The starting design was an antibody Fv modelled against a bacterial NIL domain-containing protein. VH lay across the target's strands, while VL reached a helix and the neighbouring strands. Every structure and every verdict on binding here was computed, not measured.

Target: MKLRVYLTFNTATVREPIIWKLGKTFDVMTNIRTAEVKENTGLVGLELEGKSDVVEAAVKWLTEQGVHVEPIEQNVIEG

Starting design: VH: QVQLQQSGAELVRPGTSVKISCKASGYTFTINSMGWVKQRPGHGLEWIGDILPGFDIINYNEKFKGKATLTADTSSSTAYMQLSSLTSEDSAVYFCATTNGVISYWGQGTTLTVSS VL: DIQMTQSSSSFSVSLGDRTTITCKASEDVHGFLAWFQQKPGNAPRLLISGADHLATGVPSRFSGSGSGKDYTLSITSLQTEDVATYYCQQSLKRPYTFGGGTKLEIK

Computed backbone of the complex, before any changes:
Amino acid sequence: MKLRVYLTFNTATVREPIIWKLGKTFDVMTNIRTAEVKENTGLVGLELEGKSDVVEAAVKWLTEQGVHVEPIEQNVIEG
Amino acid sequence: QVQLQQSGAELVRPGTSVKISCKASGYTFTINSMGWVKQRPGHGLEWIGDILPGFDIINYNEKFKGKATLTADTSSSTAYMQLSSLTSEDSAVYFCATTNGVISYWGQGTTLTVSS
Amino acid sequence: DIQMTQSSSSFSVSLGDRTTITCKASEDVHGFLAWFQQKPGNAPRLLISGADHLATGVPSRFSGSGSGKDYTLSITSLQTEDVATYYCQQSLKRPYTFGGGTKLEIK
């Protein structure tokens, strides 16, 4: 499964190493496609690749950490 | 507490345009997507599109490209949807809703009636 | 587009009974599924996100389950305030799509 998402970070979550923890917790490949990270907010376009059940668990975990997760338009990714 | 306050009901003629507003409070407007949903009797719920206001990232359902235009004003925490070239098929209740891939909070709805 | 099908458009249930509402996706939605409650004249209200996560302030008699293409909303000990229309929605792939709704009535 390959899933592209926007992750948005607030003041609490932008200071946490969320992407590092994600990669350590789940057997998923993470590929940053875009990033705009400031002191108190952040947006990261992230590609997750792995087994479907693992990617699903990773997205649920991100939401539990307080990170907003939103799918990117997949047709644009394929083009 | 999260609140989404939409502009009032509209009665308009075919071929015109209308702009519906959605004023947000009680959360960080810039980092949460604002989605728009159309509801008609017999047609259920249709997702129109969403906007991520702080980053000006906008996604449209292909059905609504050219019909709907989504914008946001971060200084007033207000999202807008403009509907153009109105027909009777555009008569519906329109909702704004916050979305992070899951719609969490909804505005009260705006009824649009397009009559000849 | 991913089509979401709710097989029953309406049905009646006795107070205090358990009921389930089903939702079938045309392709695997990988748990990116929500359930909404809507009463006449009101906006929808989120009940369940991520297939099985109960939203804040929603009574524990509501629960969600499922995976792949097949998802269910369960209501135990049905109450009068549970009379509403229930929608599923997938949020894996744009355009996001809703089921046709299931109207729940009391016998």
């Amino acid at each position: 499964m390959k899933l592209r998402v926007y992750l948005t970070f607030n003041t609490a979550t932008v200071r946490e190493p969320i992407i590092w923890k994600l990669g350590k917790t789940f057997d998923v490949m993470t590929n940053i496609r875009t990033a705009e990270v400031k002191e108190n907010t952040g947006l990261v376009g992230l590609e997750l690749e792995g087994k479907s059940d693992v990617v699903e668990a990773a997205v649920k975990w991100l939401t539990e950490q307080g990170v907003h997760v939103e799918p990117i338009e997949q047709n644009v990714i394929e083009g | 507490q999260v609140q989404l306050q939409q502009s009032g009901a509209e009665l308009v003629r075919p071929g015109t345009s209308v702009k519906i507003s959605c004023k947000a409070s009680g959360y960080t407007f810039t980092i949460n997507s604002m989605g728009w949903v159309k509801q008609r009797p017999g047609h259920g719920l249709e997702w129109i599109g969403d906007i991520l206001p702080g980053f000006d990232i906008i996604n449209y359902n292909e059905k609504f490209k050219g019909k709907a235009t989504l914008t946001a004003d971060t200084s007033s925490s207000t999202a807008y949807m403009q509907l153009s070239s109105l027909t009777s098929e555009d008569s519906a209740v329109y909702f704004c809703a916050t979305t992070n891939g899951v719609i969490s909070y909804w505005g009260q709805g705006t009824t649009l009636t397009v009559s000849s | 587009d991913i089509q979401m099908t709710q097989s029953s458009s309406s049905f009646s249930v006795s107070l205090g009974d358990r009921t389930t509402i089903t939702c079938k996706a045309s392709e695997d939605v990988h748990g990116f599924l929500a359930w909404f409650q809507q009463k006449p004249g009101n906006a929808p209200r989120l009940l369940i996100s991520g297939a099985d996560h109960l939203a804040t302030g929603v009574p524990s008699r509501f629960s969600g389950s499922g995976s792949g293409k097949d998802y269910t909303l369960s209501i135990t000990s049905l109450q009068t305030e549970d009379v509403a229309t229930y929608y599923c929605q997938q949020s894996l792939k744009r355009p996001y799509t809703f089921g046709g709704g299931t109207k729940l009535e009391i016998k």

Numbering runs sequentially along each chain, not by an antibody scheme. VH Ile31 hydrogen-bonded through its backbone to target Thr8, and VH Phe55 rested on target Glu36 and Leu43. VL Asp52 and Arg94 formed salt bridges with target Lys60 and Glu70, respectively.

The first variant had alanine in place of VL Tyr96, which grazed target Glu70 and Pro71. The predicted call was no difference, so the start remained the running best. Alanine made no steady contact, suggesting that the ring contributed little in this design.

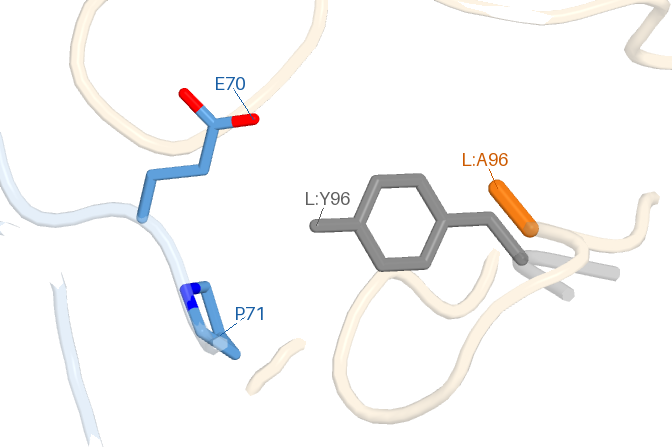
Alanine in place of VL Tyr96 near target Glu70 and Pro71, with the old side chain gray, the new one orange and target residues blue. The close-ups each come from a single predicted structure, whose polar contacts are dashed; only those that persist from model to model count as bonds in the text.

Next came tryptophan in place of VL Phe32, which lay against target Leu3 and Val59. The prediction was that binding would probably improve, and the substitution was kept. Tryptophan met target Val5, Val59 and Pro71, its larger ring apparently covering this hydrophobic patch better. VH Leu52 also gained contact with target Thr8, VL Leu92 with Asn75, and VL Tyr96 with Pro71.

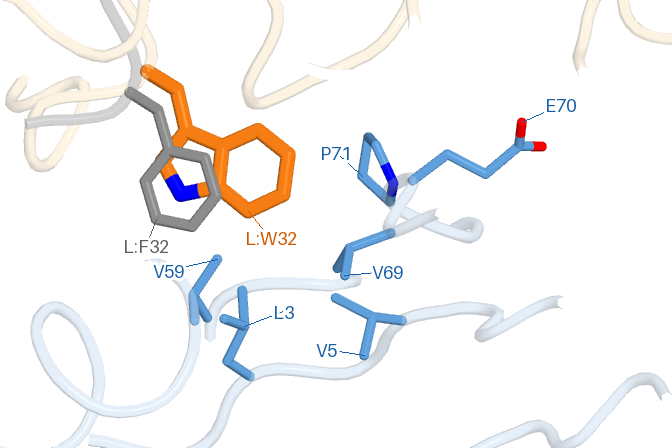
Tryptophan in place of VL Phe32, with target Leu3, Val5, Val59 and Pro71.

Threonine in place of VH Ile31 was paired with isoleucine in place of VL Leu92. Ile31 touched target Asn10 and Thr41 besides bonding to Thr8; Leu92 touched target Val76 and made a backbone hydrogen bond to Asn75. Predicted binding was stronger, and both were carried forward. Threonine retained only the Thr8 bond and isoleucine repeated leucine's contacts, which leaves the gain unexplained.

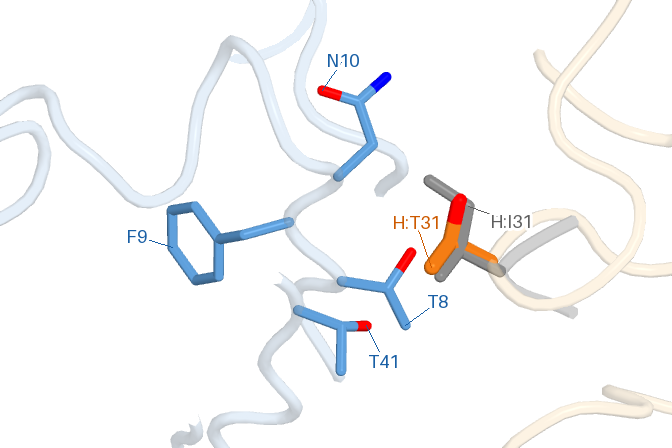
Threonine in place of VH Ile31, with target Thr8, Asn10 and Thr41.

Valine in place of VL His30 came with tryptophan in place of VL Arg94. His30 touched target Met1 and hydrogen-bonded to Glu56, while Arg94 engaged target Glu70 and the Pro71 backbone. This variant was predicted to be a far worse binder than the running best. It could not be placed reliably, perhaps because both target glutamates lost polar partners.

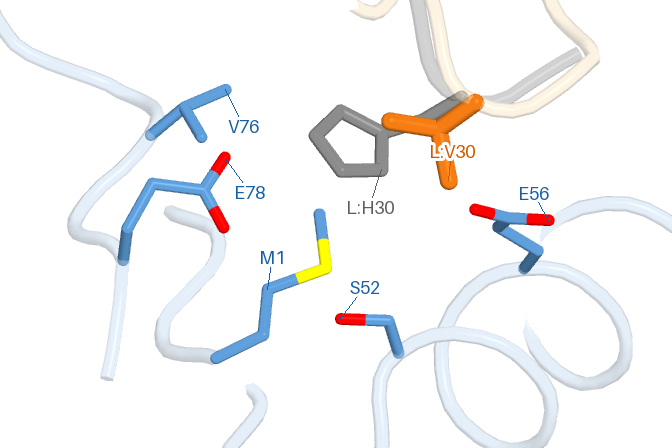
Valine in place of VL His30, overlaid on the earlier pose near target Met1 and Glu56.

Another variant put glycine in place of VH Thr99, which skimmed target His68, and histidine in place of VL Tyr96, now against target Pro71. Modelling suggested much poorer binding. Gly99 made a backbone hydrogen bond to His68 and VH Asn100 gained target contacts, but His96 had no steady partner and VL Trp32 lost target Val5 and Glu70. The VH gains may not have offset the looser VL fit.

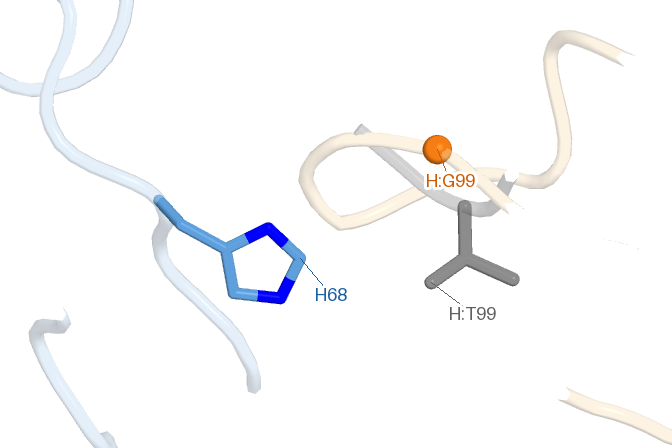
Glycine in place of VH Thr99, beside target His68.

Methionine in place of VH Phe55 was combined with tryptophan in place of VL Tyr96. Phe55 covered target Thr8, Glu36, Gly42 and Leu43, and Tyr96 met target Pro71. The pair was expected to make the binder far less potent. No dependable pose emerged; flexible methionine may have replaced the flat ring poorly, or tryptophan may have been too bulky.

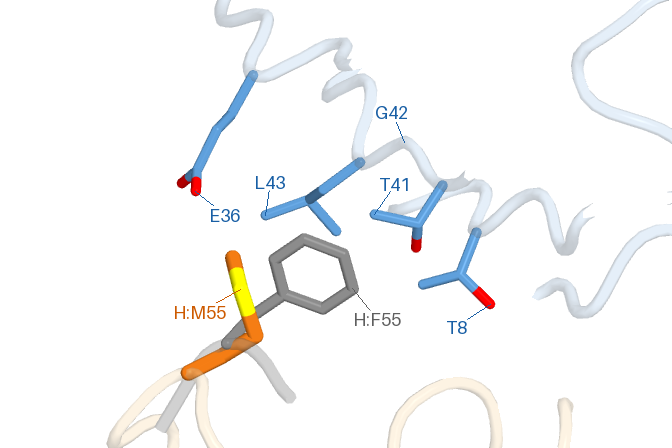
Methionine in place of VH Phe55, overlaid on the earlier pose near target Glu36, Gly42 and Leu43.

Valine in place of VH Thr31, which bonded to target Thr8, accompanied tyrosine in place of VH Val102, which touched target Thr63. The computed call was better, and this became the running best. Val31 kept the backbone bond and recovered target Asn10 and Thr41, while Tyr102 stayed on Thr63 and VH Phe55 lost Thr8. Either valine's added packing or tyrosine's broader surface could have helped.

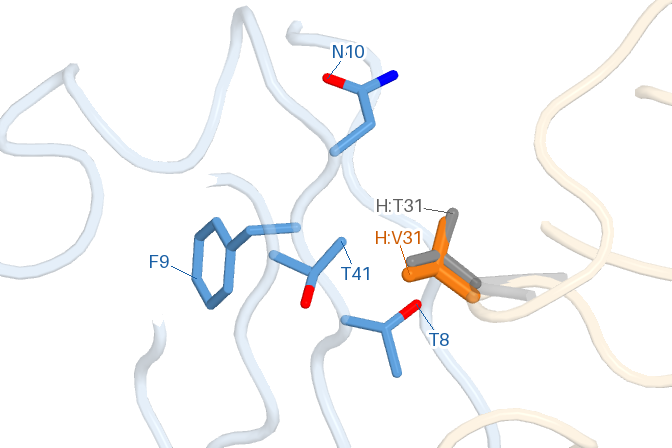
Valine in place of VH Thr31, with target Thr8, Asn10 and Thr41.

Proline in place of VH Gly101 altered a residue that only brushed target Thr63. The model indicated that binding would probably be compromised. Proline did settle against target Thr63 and Val69, so contacts alone did not explain this; its rigid backbone may have strained the loop.

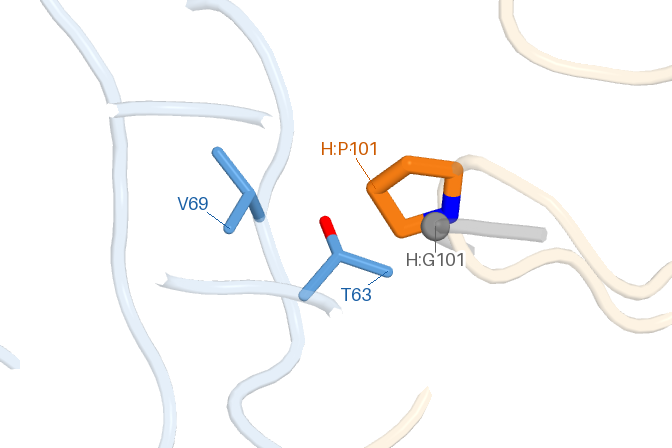
Proline in place of VH Gly101, with target Thr63 and Val69.

Valine in place of VH Thr99 revisited the light contact with target His68. Predicted binding was about the same, and threonine stayed. The similarly shaped valine also just grazed His68, and VH Tyr102 picked up target Glu64. The threonine hydroxyl seemed dispensable.

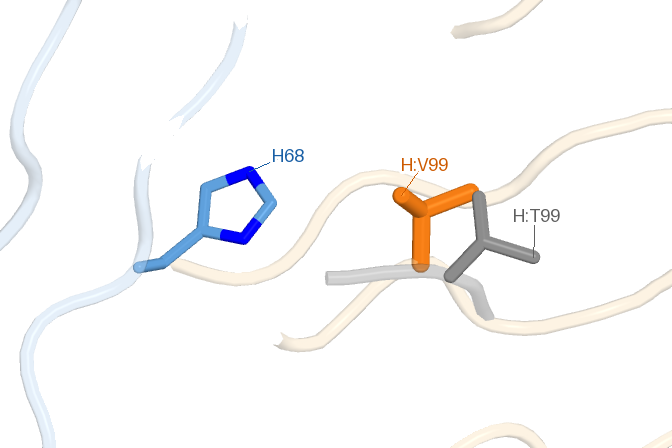
Valine in place of VH Thr99, beside target His68.

Tyrosine in place of VL His30, the partner of target Met1 and Glu56, joined methionine in place of VL Lys93, which skimmed target Pro71. The result was a far worse predicted binder than the running best. Tyr30 touched target Met1 and Ser52 but not Glu56, and Met93 remained peripheral. The lost hydrogen bond was a plausible cause, though it was not isolated.

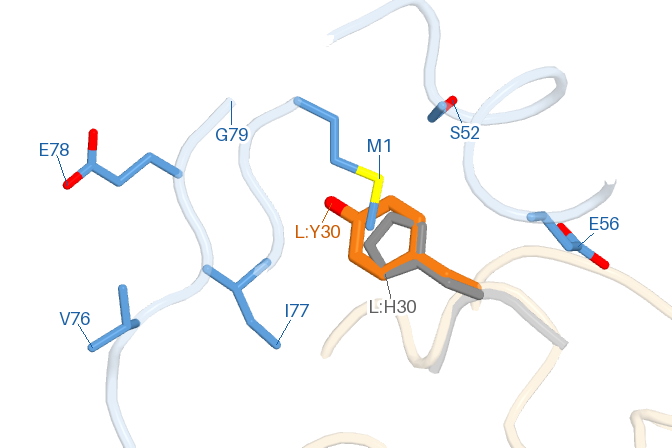
Tyrosine in place of VL His30, with target Met1, Ser52 and Glu56.

Isoleucine in place of VH Leu52 went with valine in place of VL Tyr96; the old residues rested on target Thr8 and Pro71, respectively. The calculation suggested poorer binding. Ile52 kept Thr8 and added target Glu70, but Val96 had no lasting contact. Tyr96 may have come to matter once VL Trp32 was present.

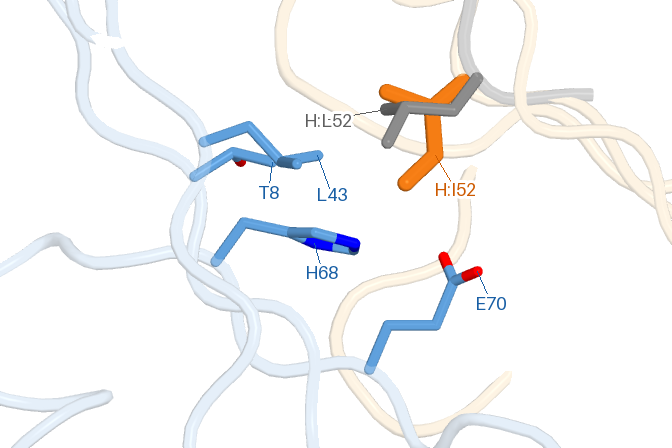
Isoleucine in place of VH Leu52, with target Thr8 and Glu70.

Tyrosine in place of VH Phe55, which covered target Glu36, Gly42 and Leu43, was tried with arginine in place of VL His30, which met target Met1 and Glu56. Predicted potency fell far below that of the running best. The pose was uncertain. Arginine's charge should suit Glu56, so its length or the tyrosine hydroxyl may have been the obstacle.

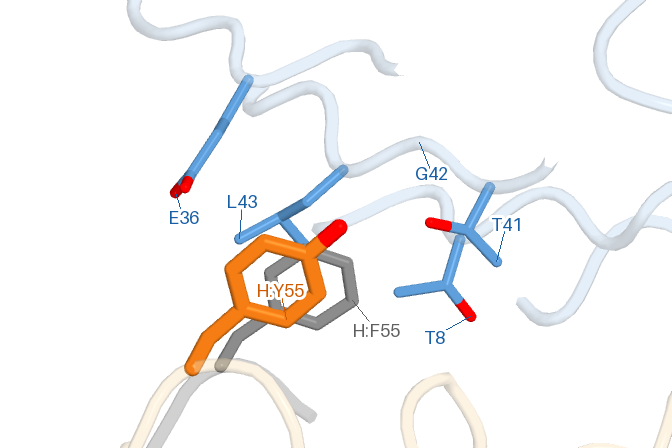
Tyrosine in place of VH Phe55, near target Glu36, Gly42 and Leu43.

Serine in place of VH Val31 came with arginine in place of VH Tyr102. Val31 engaged target Thr8, Asn10 and Thr41, and Tyr102 lay on target Thr63. The predicted call was far worse. Serine kept only Asn10, VH Leu52 lost Thr8, and Arg102 traded Thr63 for a salt bridge with target Glu64. That bridge apparently could not offset the lost packing and backbone bond.

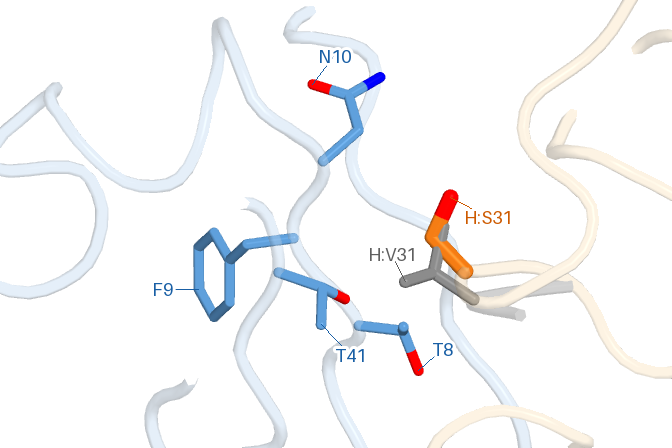
Serine in place of VH Val31, with target Thr8, Asn10 and Thr41.

Arginine in place of VH Gly101, close to target Thr63, was paired with tyrosine in place of VL Trp32, which spanned target Val5, Val59, Glu70 and Pro71. Binding was expected to be severely compromised. No trustworthy pose was found. Arginine may have crowded the loop, or the smaller, more polar tyrosine may have suited the hydrophobic patch poorly.

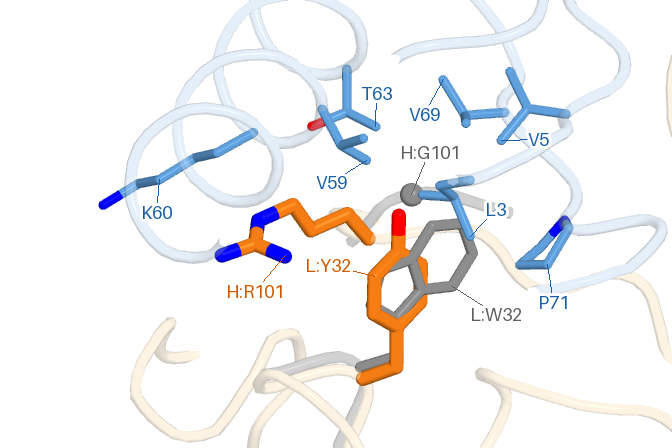
Tyrosine in place of VL Trp32 and arginine in place of VH Gly101, near target Val5, Val59, Thr63 and Pro71.

Arginine in place of VH Ser33, which hydrogen-bonded to target Glu70, accompanied tyrosine in place of VL Asp52, the partner of target Lys60. Computed binding was much weaker. The model could not position this variant with confidence; tyrosine removed a salt bridge, and arginine may have been too large for serine's space.

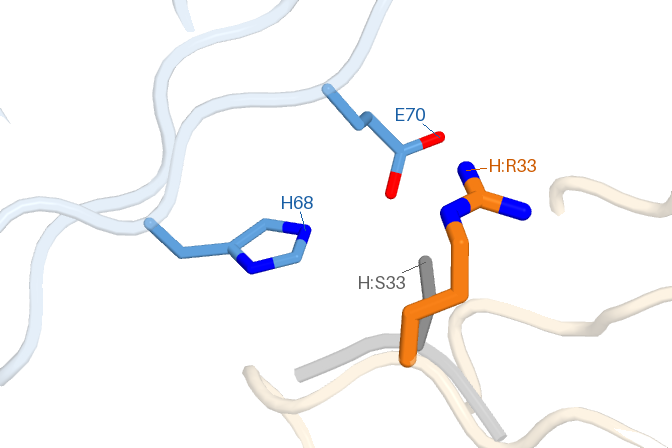
Arginine in place of VH Ser33, overlaid on the earlier pose near target His68 and Glu70.

The best design overall carried VH Val31 and Tyr102 with VL Trp32 and Ile92. It had a confidently modelled interface and was predicted to bind far better than the start.

Final design: VH: QVQLQQSGAELVRPGTSVKISCKASGYTFTVNSMGWVKQRPGHGLEWIGDILPGFDIINYNEKFKGKATLTADTSSSTAYMQLSSLTSEDSAVYFCATTNGYISYWGQGTTLTVSS VL: DIQMTQSSSSFSVSLGDRTTITCKASEDVHGWLAWFQQKPGNAPRLLISGADHLATGVPSRFSGSGSGKDYTLSITSLQTEDVATYYCQQSIKRPYTFGGGTKLEIK

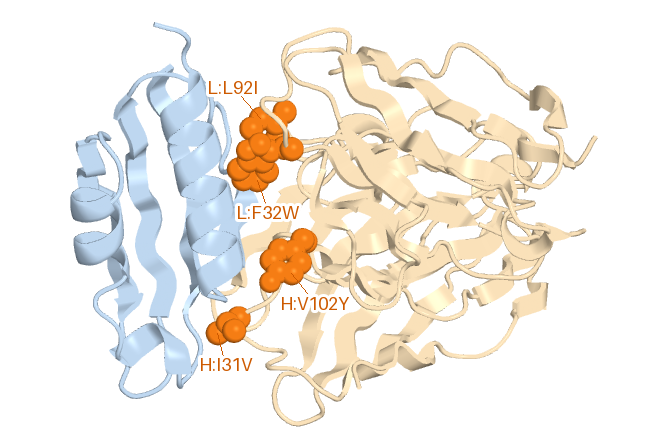
The whole final complex, with the target pale blue, the binder pale orange and side chains differing from the start as orange spheres.

The predictions most clearly favored a large aromatic, tryptophan, at VL 32, over target Val5, Val59 and Pro71. They also favored glycine at VH 101 over proline, despite proline's extra contacts.

Other preferences were less certain, resting on paired substitutions. At VH 31, a beta-branched residue such as valine preserved the backbone bond to target Thr8. Rings were favored at VH Phe55 against target Leu43, VH Tyr102 against target Thr63 and, alongside Trp32, VL Tyr96 against target Pro71. The favored polar partners were VL His30 for target Glu56, VL Asp52 for target Lys60, and VH Ser33 and VL Arg94 for target Glu70. The predictions argued against replacing these partners, or introducing arginine merely because a target glutamate lay nearby.